Supplementary Note: Sequence edits to a nanobody against a short-chain dehydrogenase family protein

Target, a short-chain dehydrogenase family protein from Actinomycetota (possibly one domain of it): MELAQKRVLITGASRGIGEALAHAFAGAGATVALVARTEGLLRTLAVELGGSAHIADLSDPGQVATLIDRVEDEVGPIDVLVNNAGIDNSTGALLTRPTTICEK
Starting nanobody, 120 residues: QVQLVESGGGLVQPGGSLRLSCAASGFTISDYLMSWVRQAPGEGFEWVSSILPDGTIYDGDSAKGRFTTSRDDAKNTLYLQMSNLQPEDTGVYYCATLGPRGPRWFEVSWGQGTQVTVSS

Predicted starting complex, target first:
């Protein structure tokens, strides 16, 4: 898949493997749209990578249902969705090694 | 079923070299973005490098000038050649890929990791 000029939405992006994937996609020439529950680290990462930061609580089905539309209204079409949200903080373990998948 | 198995880690002295391997099954690695990611003890994940389907390589800051990422399509295997290793390179090294889940949806798959320890 050619990633230059593609917009990639990454959930769970403020730390852990989501942060690493944000760097990988940006390094491959993609424009990243980063999603996490809290703002601080997320905005810092977005500035570093030239992308965008979007605050959402993905445990809330209402926010999940509108996330793609909201992000696209702000930054344009999303070409690729990478779901990495939801398990970084359970029990404090790094359980992203299988990554949670959000189907559209 | 997608599987990634890292190997080649070990104990080396500062300045040493290692070659890591990531054997893939269940998909063709030349069709996907492949990445090396590492985690030092007590730290978060750090991106090391990526290789695109067309062979283009992007290196993170830690890899530039010292690590070389390559791919053997016939063996379906990703490699990371590390040189001039320092204690700060100590950690577990993972390979990762994005596999399609739907038309615009991808899942991250990665292996169990291989331990690299740089100590005098």
């Amino acid at each position: 898949m050619e990633l230059a000029q593609k917009r990639v939405l990454i959930t769970g992006a403020s730390r852990g493997i989501g942060e690493a994937l944000a760097h990988a996609f940006a390094g491959a020439g993609a424009t990243v749209a980063l999603v996490a529950r809290t703002e601080g680290l997320l905005r810092t990462l977005a500035v570093e990578l030239g992308g965008s930061a979007h605050i959402a609580d993905l445990s809330d089905p209402g926010q999940v249902a509108t996330l793609i539309d909201r992000v696209e209204d702000e930054v344009g079409p999303i070409d690729v969705l990478v779901n990495n949200a939801g398990i970084d903080n359970s029990t404090g373990a790094l359980l992203t090694r299988p990554t949670t998948i959000c189907e559209k | 079923q997608v599987q990634l198995v890292e190997s080649g880690g070990g104990l080396v002295q500062p300045g040493g070299s290692l070659r890591l391997s990531c054997a893939a099954s269940g998909f063709t690695i030349s069709d996907y973005l492949m990445s090396w990611v590492r985690q030092a003890p007590g730290e978060g994940f750090e991106w090391v490098s990526s290789i695109l389907p067309d062979g283009t390589i992007y290196d993170g800051d830690s890899a530039k000038g010292r690590f070389t990422t390559s791919r053997d399509d016939a063996k379906n295997t990703l490699y990371l050649q590390m040189s001039n290793l320092q204690p700060e390179d100590t950690g577990v090294y993972y390979c990762a890929t994005l596999g399609p889940r739907g038309p615009r949806w991808f899942e991250v798959s990665w292996g169990q990791g291989t331990q690299v320890t740089v100590s005098s």

The site lies near the start of the target chain. A helix contributes Ile17, Ala20, Leu21, His23, Ala24, Phe25, Gly27 and Ala28, most of them small or greasy. Beside it runs a strand, Val80 to Asn83, and loops add Met1, Glu2, Leu3, Gly16, Asp79, Asn84, Leu95 and Arg97. The surface is therefore largely hydrophobic, with an acidic residue at Glu2 and polar groups at Asn83 and Asn84. Both chains are numbered sequentially.

Every structure and every verdict on binding below is computed; nothing has been measured in the laboratory. The starting nanobody, which is the first baseline, has no reliably predicted placement on the target. Each candidate is compared with the baseline of its moment.

Candidate 1. The edit is Y32S, in CDR1. In terms of predicted binding, Y32S is neither a gain nor a loss relative to the baseline, which stays as it is. The baseline offers no dependable pose in which to see what Tyr32 does, and in the variant Ser32 has no lasting contact with the target. The contacts therefore do not explain the result, though a residue that touches nothing would be expected to matter little.

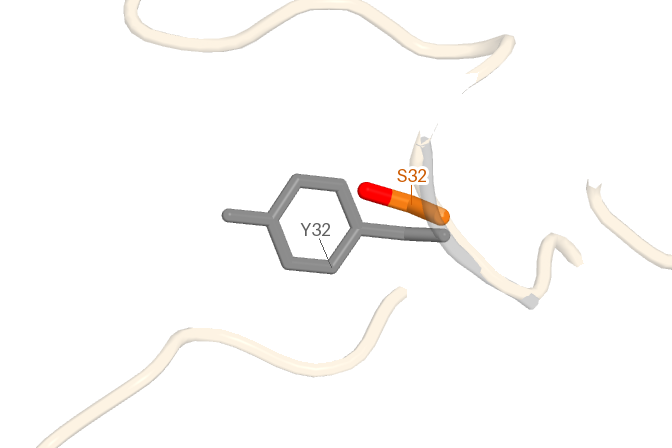
Close-up of Y32S, with the old side chain in gray and the new one in orange; no target residue (these would be blue) is close enough to be drawn. These views use one predicted model apiece and draw its polar contacts as dashes; a bond that most other predictions lack is treated as absent in the text.

Candidate 2. The edits are L33F in CDR1 with R104G and E107D in CDR3. For this triple variant, the predicted strength of binding grows, and it becomes the baseline. The old roles of the three residues cannot be read, for want of a reliable pose. In the new model, Phe33 packs against the target's Leu3, Ala24 and Phe25, Gly104 forms a backbone-to-backbone hydrogen bond with target Leu81, and Asp107 hydrogen-bonds to target Asn83. An aromatic ring plausibly suits the greasy helix, but the three edits arrive together and share the credit.

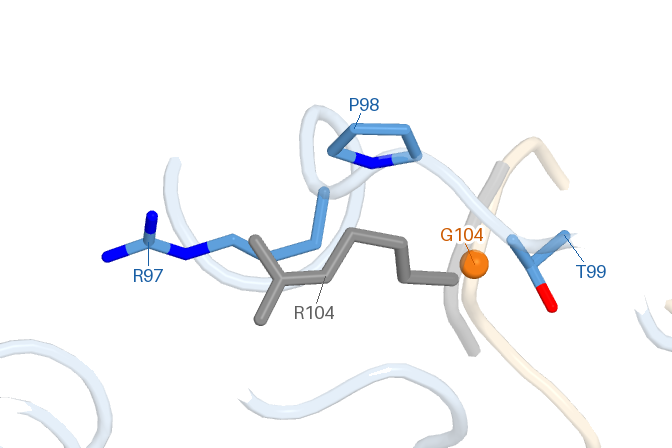
Close-up of R104G, with target residues Arg97, Pro98 and Thr99 drawn.

Candidate 3. The edits are Y58F in CDR2 with W105H and F106Y in CDR3. Predicted affinity after the three edits stands below that of the baseline, which is kept. In the baseline, Tyr58 packs on the target's Gly27 and Ala28. Trp105 covers target Leu81, Asn83, Ile87, Asn89, Leu94 and Leu95, and Phe106 packs on target Val80 and Ile101 while its backbone bonds with Leu81 and Asn83. The variant has no dependable pose, so its new contacts are unknown and the loss cannot be assigned to any one edit.

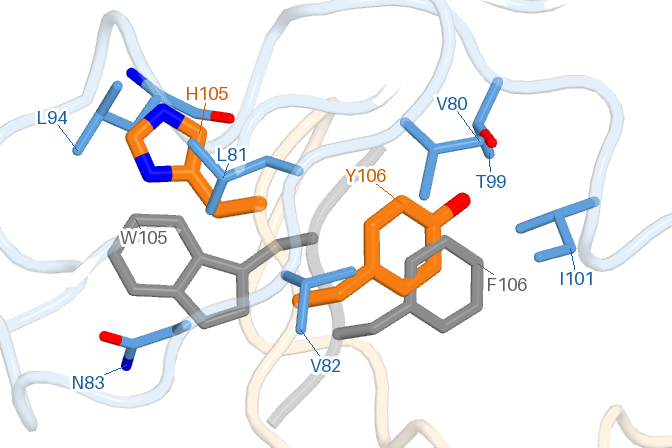
Close-up of F106Y and W105H, the variant laid onto the earlier design's pose, with target residues including Val80, Leu81, Asn83, Leu94 and Ile101 drawn.

Candidate 4. The edit is S35Y, in CDR1. S35Y yields a binder that, compared to the baseline, is predicted to grip the target just as firmly, and the baseline stands. Ser35 only grazes the target's Leu21 and Ala24, whereas Tyr35 packs on both. Elsewhere, Phe33 gains target Met1 but gives up Ala24 and Phe25, and Val108 loses a backbone hydrogen bond with target Asn83. The larger ring's extra contact is probably offset by these losses.

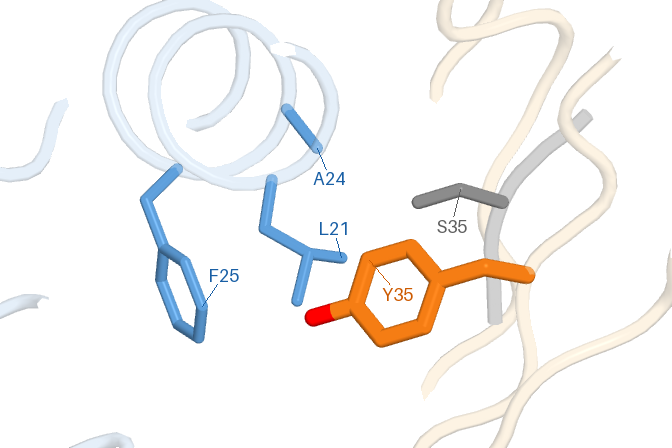
Close-up of S35Y, with target residues Leu21, Ala24 and Phe25 drawn.

Candidate 5. The edit is L52D, in CDR2. In terms of predicted binding, L52D is a large improvement over the baseline and is carried forward. Leu52 makes only slight contact with the target's Met1, Leu3 and Ala28, and Asp52 makes no steady contact at all. The one gain is that Phe33 now also packs on target Ala28. So little is lost with the leucine that the change looks affordable, but the contacts do not account for a gain of this size.

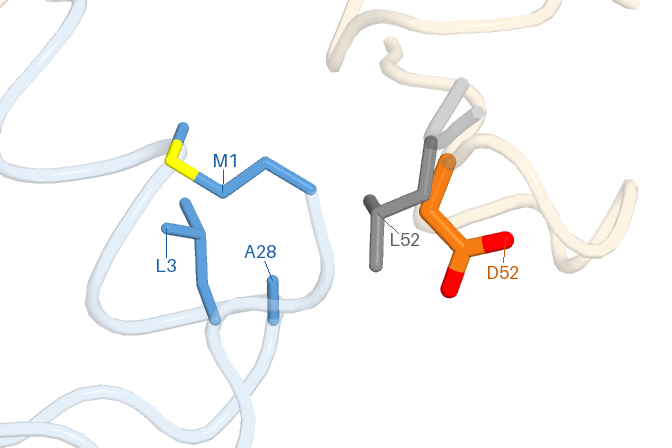
Close-up of L52D, with target residues Met1, Leu3 and Ala28 drawn.

Candidate 6. The edit is W105H, in CDR3, this time alone. For the W105H variant, the predicted strength of binding persists, and the baseline is unchanged. Trp105 packs on the target's Leu81 and Leu95. His105 keeps Leu81, trades Leu95 for target Glu103, and its side chain hydrogen-bonds to the backbone of target Cys102. Polar contact appears to make up for the lost greasy surface.

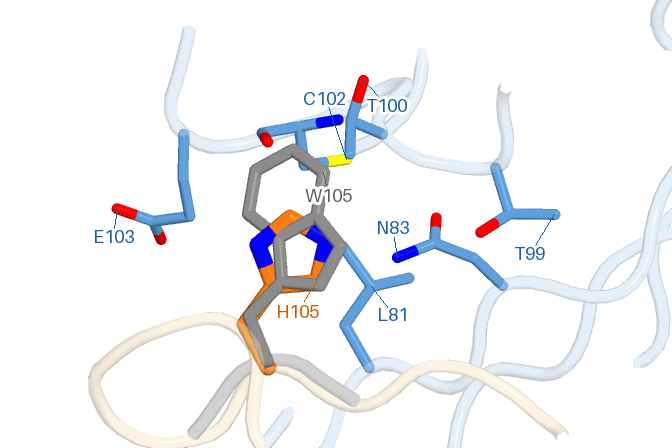
Close-up of W105H, with target residues including Leu81, Asn83, Cys102 and Glu103 drawn.

Candidate 7. The edit is Y58S, in CDR2. Predicted affinity after Y58S stands far below that of the baseline, which is retained. Tyr58 packs on the target's Gly27 and Ala28, while Ser58 merely brushes them and Met1. Phe33 also loses target Ala24, and Leu98 exchanges Val82 for Leu21. New contacts from Gly104 to target Asp79, backbone to backbone, and from Trp105 to target Asn83 do not rescue the design. Serine is probably too small to cover the surface that the tyrosine ring covers.

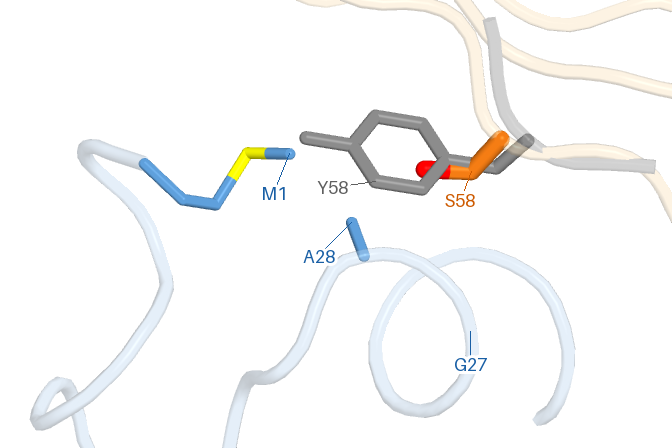
Close-up of Y58S, with target residues Met1, Gly27 and Ala28 drawn.

Candidate 8. The edit is V108D, in CDR3. V108D yields a binder that, compared to the baseline, is predicted to grip the target far less firmly, so the baseline remains. Val108 packs on the target's Leu21 and Asn84, and its backbone hydrogen-bonds with that of target Asn83. With Asp108 the model no longer settles on a trustworthy pose. A likely reason is that a charged side chain is poorly suited to a place beside greasy Leu21.

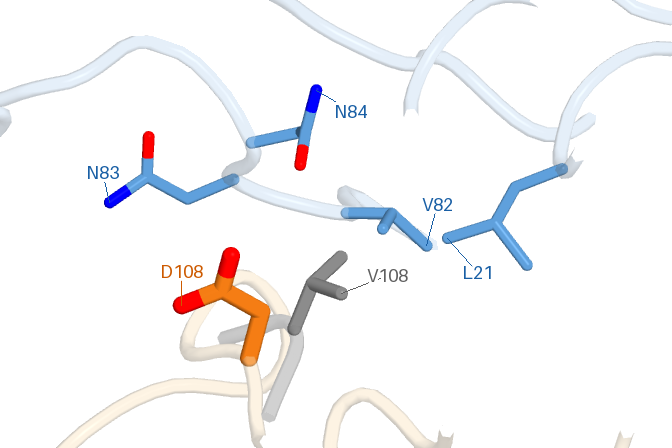
Close-up of V108D, the variant laid onto the earlier design's pose, with target residues Leu21, Val82, Asn83 and Asn84 drawn.

Candidate 9. The edit is Y58K, in CDR2. In terms of predicted binding, Y58K is a step backward from the baseline, which is kept. Where Tyr58 packs on the target's Gly27 and Ala28, Lys58 makes only light contact with Ala28. Phe33 also loses target Ala28, and the framework residue Trp47 loses target Ala20. The flexible, charged lysine seems a weak replacement for an aromatic ring on this small, nonpolar patch.

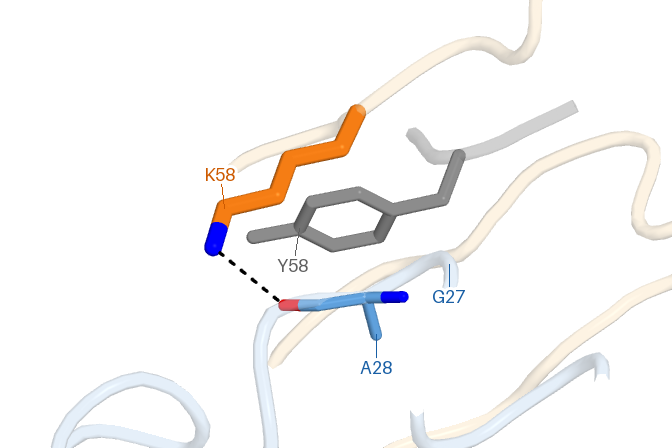
Close-up of Y58K, with target residues Gly27 and Ala28 drawn.

Candidate 10. The edits are D31E in CDR1 with P103K and G104A in CDR3. For this triple variant, the predicted strength of binding shrinks, and the baseline stands. Asp31 holds the target's Met1 through a backbone-to-backbone hydrogen bond, and Glu31 has no steady contact. Pro103 grazes target Arg97, and Lys103 does not. Ala104 keeps the backbone bond with target Leu81 and adds packing on Pro98, while Trp105 gains Asn83. The lost bond to Met1 may contribute, but the edits are not separated.

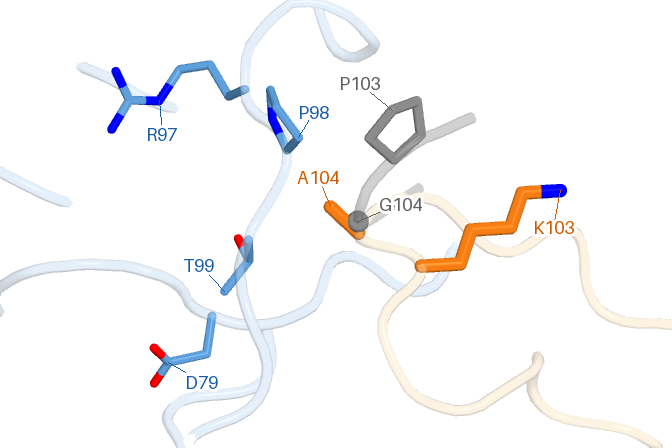
Close-up of G104A and P103K, with target residues Asp79, Arg97, Pro98 and Thr99 drawn.

Candidate 11. The edits are G104T, F106Y and D107V, all in CDR3. Predicted affinity after the three edits stands far below that of the baseline, which is unchanged. In the baseline, Gly104 bonds backbone to backbone with the target's Leu81. Phe106 packs on target Met1 and Val80 and makes backbone bonds with Leu81 and Asn83, and Asp107 hydrogen-bonds to Asn83. The variant has no reliable pose. Valine's side chain cannot form a hydrogen bond, which may hurt beside Asn83, but the share of each edit is unknown.

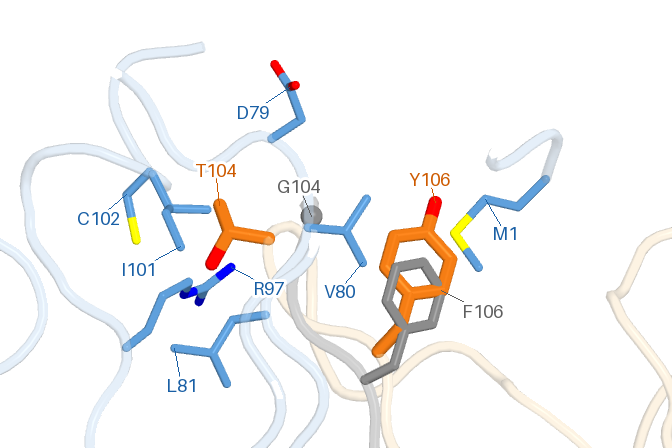
Close-up of F106Y and G104T, the variant laid onto the earlier design's pose, with target residues including Met1, Val80, Leu81 and Arg97 drawn.

Candidate 12. The edit is L98Y, in CDR3. L98Y yields a binder that, compared to the baseline, is predicted to grip the target less firmly, and the baseline is kept. Leu98 packs on the target's Phe25 and Val82. Tyr98 keeps both and adds Val80, so on contacts alone it should do no worse. The contacts do not explain the loss.

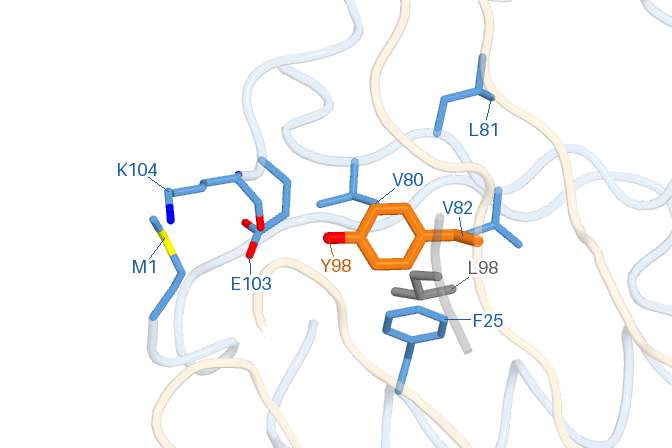
Close-up of L98Y, with target residues including Phe25, Val80 and Val82 drawn.

Candidate 13. The edits are F33N and S35N in CDR1 with F106I in CDR3. In terms of predicted binding, the combination is a long step backward from the baseline, which stays. Phe33 packs on the target's Leu3, Ala24, Phe25 and Ala28, and Ser35 grazes Leu21 and Ala24. Phe106 packs on target Met1 and Val80, with backbone bonds to Leu81 and Asn83. The variant yields no dependable pose. Polar asparagine is a poor match for the greasy surface under Phe33, a plausible but unisolated cause.

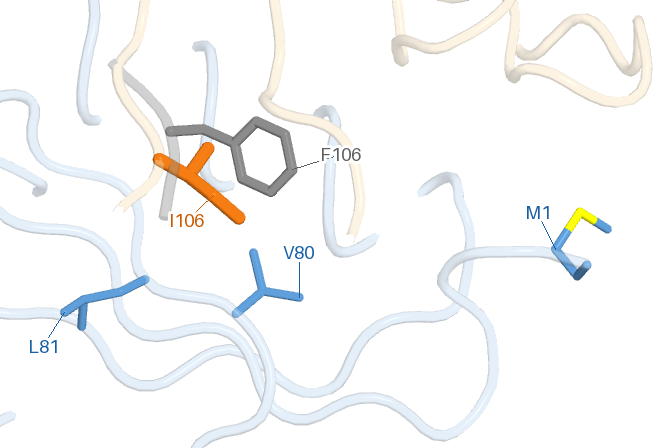
Close-up of F106I, with target residues Met1, Val80 and Leu81 drawn.

Candidate 14. The edits are P53L in CDR2 with F106L and D107Y in CDR3. For this triple variant, the predicted strength of binding shrinks markedly, and the baseline is retained. Pro53 packs on the target's Met1, and Leu53 has no steady contact. Leu106 keeps Val80 and both backbone bonds but loses Met1. Tyr107 packs on target Asn83, Leu94 and Cys102 in place of Asp107's hydrogen bond to Asn83. The whole pose shifts, and Val108 loses its backbone bond with Asn83. Tyrosine's bulk may force the shift, though the other edits could contribute.

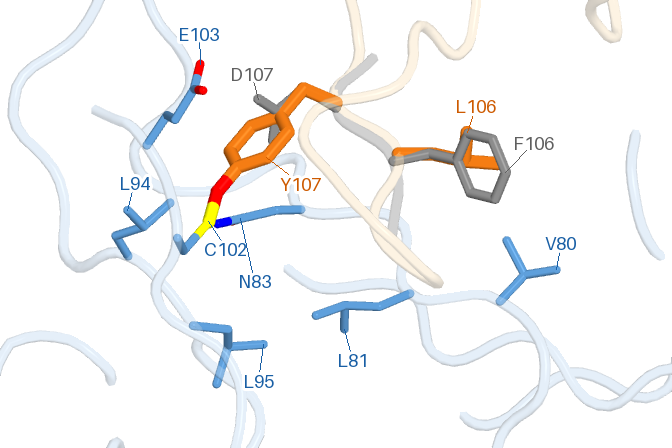
Close-up of F106L and D107Y, with target residues including Val80, Leu81, Asn83, Leu94 and Cys102 drawn.

Candidate 15. The edit is D54S, in CDR2. Predicted affinity after D54S stands above that of the baseline, and the variant takes its place. Asp54 sits close to the target's Glu2, where two negative charges face each other. Ser54 is neutral and lightly touches the same residue. Relief from that repulsion is the likely reason.

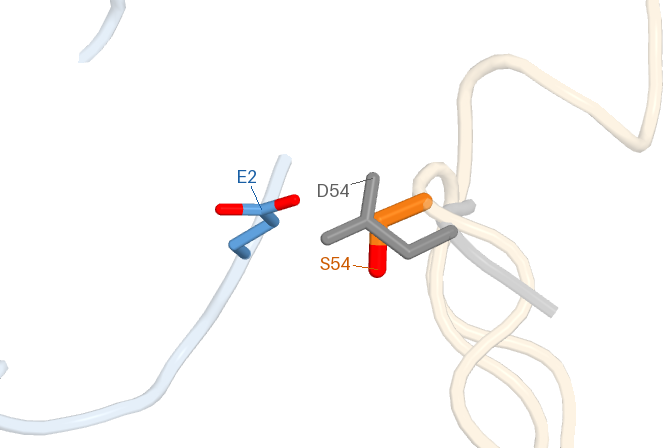
Close-up of D54S, with target residue Glu2 drawn.

Candidate 16. The edits are Y32S in CDR1, P53A in CDR2 and F106Y in CDR3. Together they yield a binder that, compared to the baseline, is predicted to grip the target more firmly, and it becomes the new baseline. Tyr32 and Ser32 alike only graze the target's Met1. Ala53 keeps Pro53's packing on Met1 and adds a backbone-to-backbone hydrogen bond with it. Tyr106 retains every contact of Phe106, to Met1, Val80, Leu81 and Asn83. Elsewhere, Phe33 gains Met1, and Asp52 and Ser54 now pack on target Glu2. Closer engagement of Met1 and Glu2 probably helps, but no single edit can claim it.

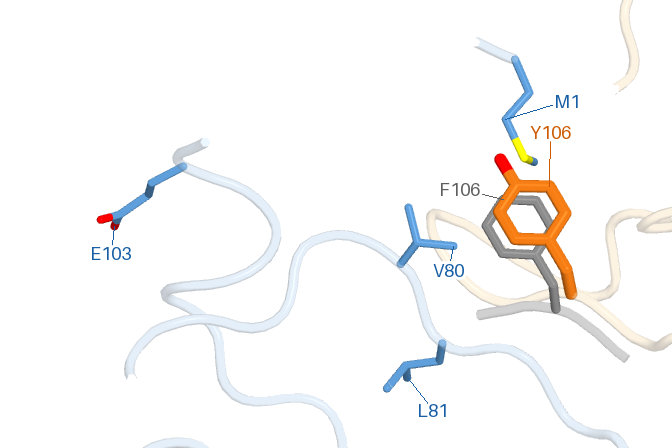
Close-up of F106Y, with target residues Met1, Val80, Leu81 and Glu103 drawn.

Candidate 17. The edits are F33L in CDR1, S54D in CDR2 and V108I in CDR3. In terms of predicted binding, the combination is a large step backward from the baseline, which is kept. Phe33 packs on the target's Met1, Leu3, Ala24, Phe25 and Ala28, but Leu33 reaches only Phe25. Asp54 brings back a like charge near Glu2, where Ser54 had packed. Ile108 touches more, namely Ile17, Leu21, Val82 and Asn84, yet loses Val108's backbone bond with Asn83. The binder's Ala96 gains Leu21, while Asp52 loses Glu2 and Ala53 its bond with Met1. The smaller, non-aromatic leucine may be part of the cause.

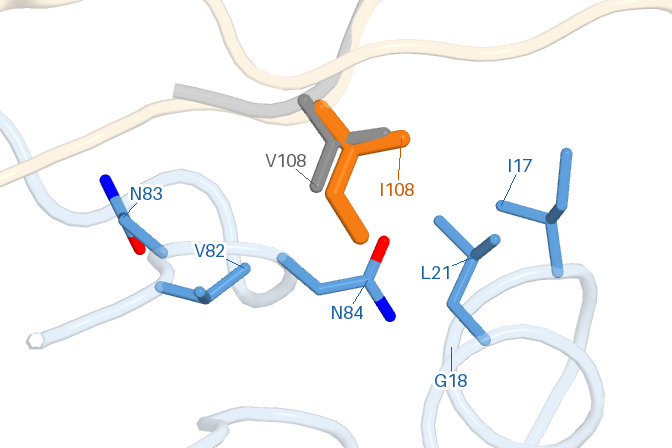
Close-up of V108I, with target residues including Ile17, Leu21, Val82, Asn83 and Asn84 drawn.

Candidate 18. The edit is S54K, in CDR2. For the S54K variant, the predicted strength of binding persists, and the baseline is unchanged. Ser54 packs on the target's Glu2. Lys54 does the same and adds a salt bridge, as expected from opposite charges. The contacts alone do not show why this brings no predicted gain.

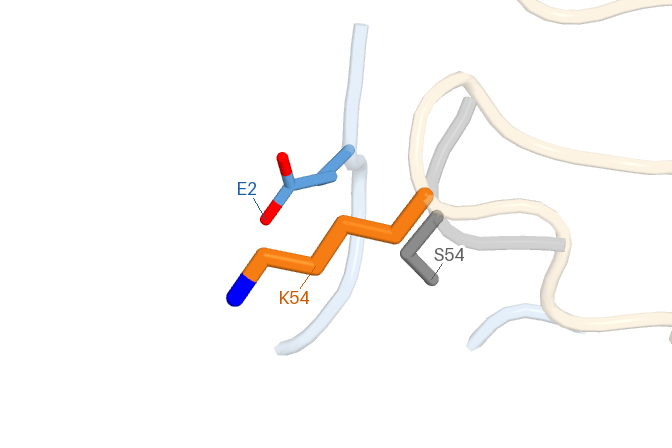
Close-up of S54K, with target residue Glu2 drawn.

Candidate 19. The edits are S32F and F33W in CDR1 with Y58R in CDR2. Predicted affinity after the three edits stands far below that of the baseline, which remains. Ser32 grazes the target's Met1, and Phe32 has no steady contact. Trp33 keeps Leu3, Ala24 and Phe25 and adds Leu21, but loses the Met1 and Ala28 that Phe33 reaches. Arg58 packs on Ala28, and its side chain hydrogen-bonds to the backbone of Gly27, which Tyr58 had packed against. Asp31 loses its backbone bond with Met1, Trp47 loses Gly27 and Asp52 loses Glu2. The larger side chains may disturb their neighbors, but the edits are not separated.

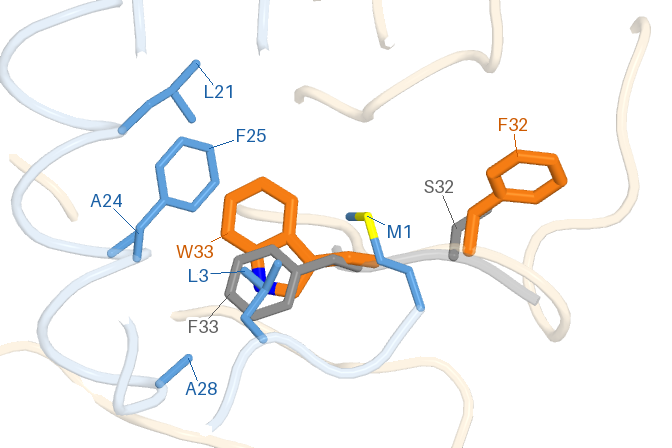
Close-up of F33W and S32F, with target residues including Met1, Leu3, Leu21, Ala24, Phe25 and Ala28 drawn.

The overall best is candidate 16, predicted to bind far better than the starting nanobody, with a confidently modelled interface.

Final nanobody: QVQLVESGGGLVQPGGSLRLSCAASGFTISDSFMSWVRQAPGEGFEWVSSIDASGTIYDGDSAKGRFTTSRDDAKNTLYLQMSNLQPEDTGVYYCATLGPRGPGWYDVSWGQGTQVTVSS

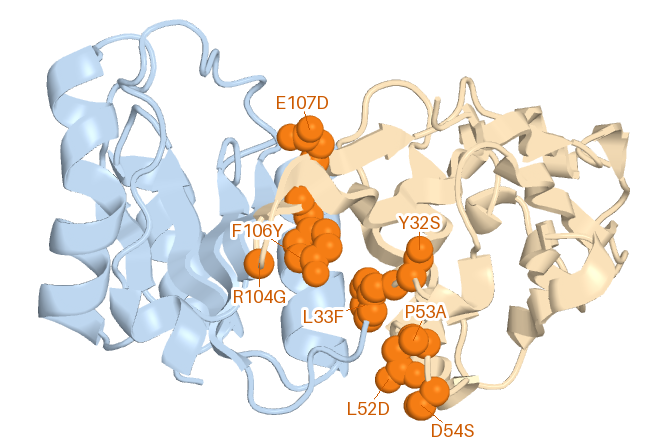
The whole final complex, with the target in pale blue, the binder in pale orange and the side chains that differ from the start as orange spheres.

What this target wants, as far as the predictions go, is a greasy, partly aromatic surface against its helix and a regular set of backbone bonds along its strand. On the helix side, position 58 gives the clearest lesson. Tyrosine is favored over Gly27 and Ala28, and serine and lysine each do worse alone. Phenylalanine at 33 spans Met1, Leu3, Ala24, Phe25 and Ala28. Asparagine, leucine and tryptophan there all appear in losing combinations, so the preference is likely but not isolated. The framework residues Val37, Phe45, Trp47 and Trp110, never edited, extend this packing over Gly16, Ile17, Ala20, His23, Ala24 and Gly27.

On the strand side, Gly104, Tyr106 and Val108 supply backbone bonds to Leu81 and Asn83, and Asp107 bonds to Asn83. Position 108 favors a small greasy side chain, and aspartate there is strongly disfavored. Tyrosine at 106 is compatible with the best design, though it also appears in losing combinations. Leucine is preferred to tyrosine at 98, for reasons the contacts do not show, while 105 accepts tryptophan or histidine about equally.

Near Met1 and Glu2, Asp31 and Ala53 hold Met1 through their backbones. Position 54 favors serine or lysine over aspartate, whose charge matches that of Glu2. This is no blanket rule against acids, because aspartate at 52 is strongly favored over leucine even though it too lies close to Glu2. The predictions thus favor keeping the ring at 58 and the valine at 108, avoiding an acid at 54, and treating lessons drawn from combined edits as provisional.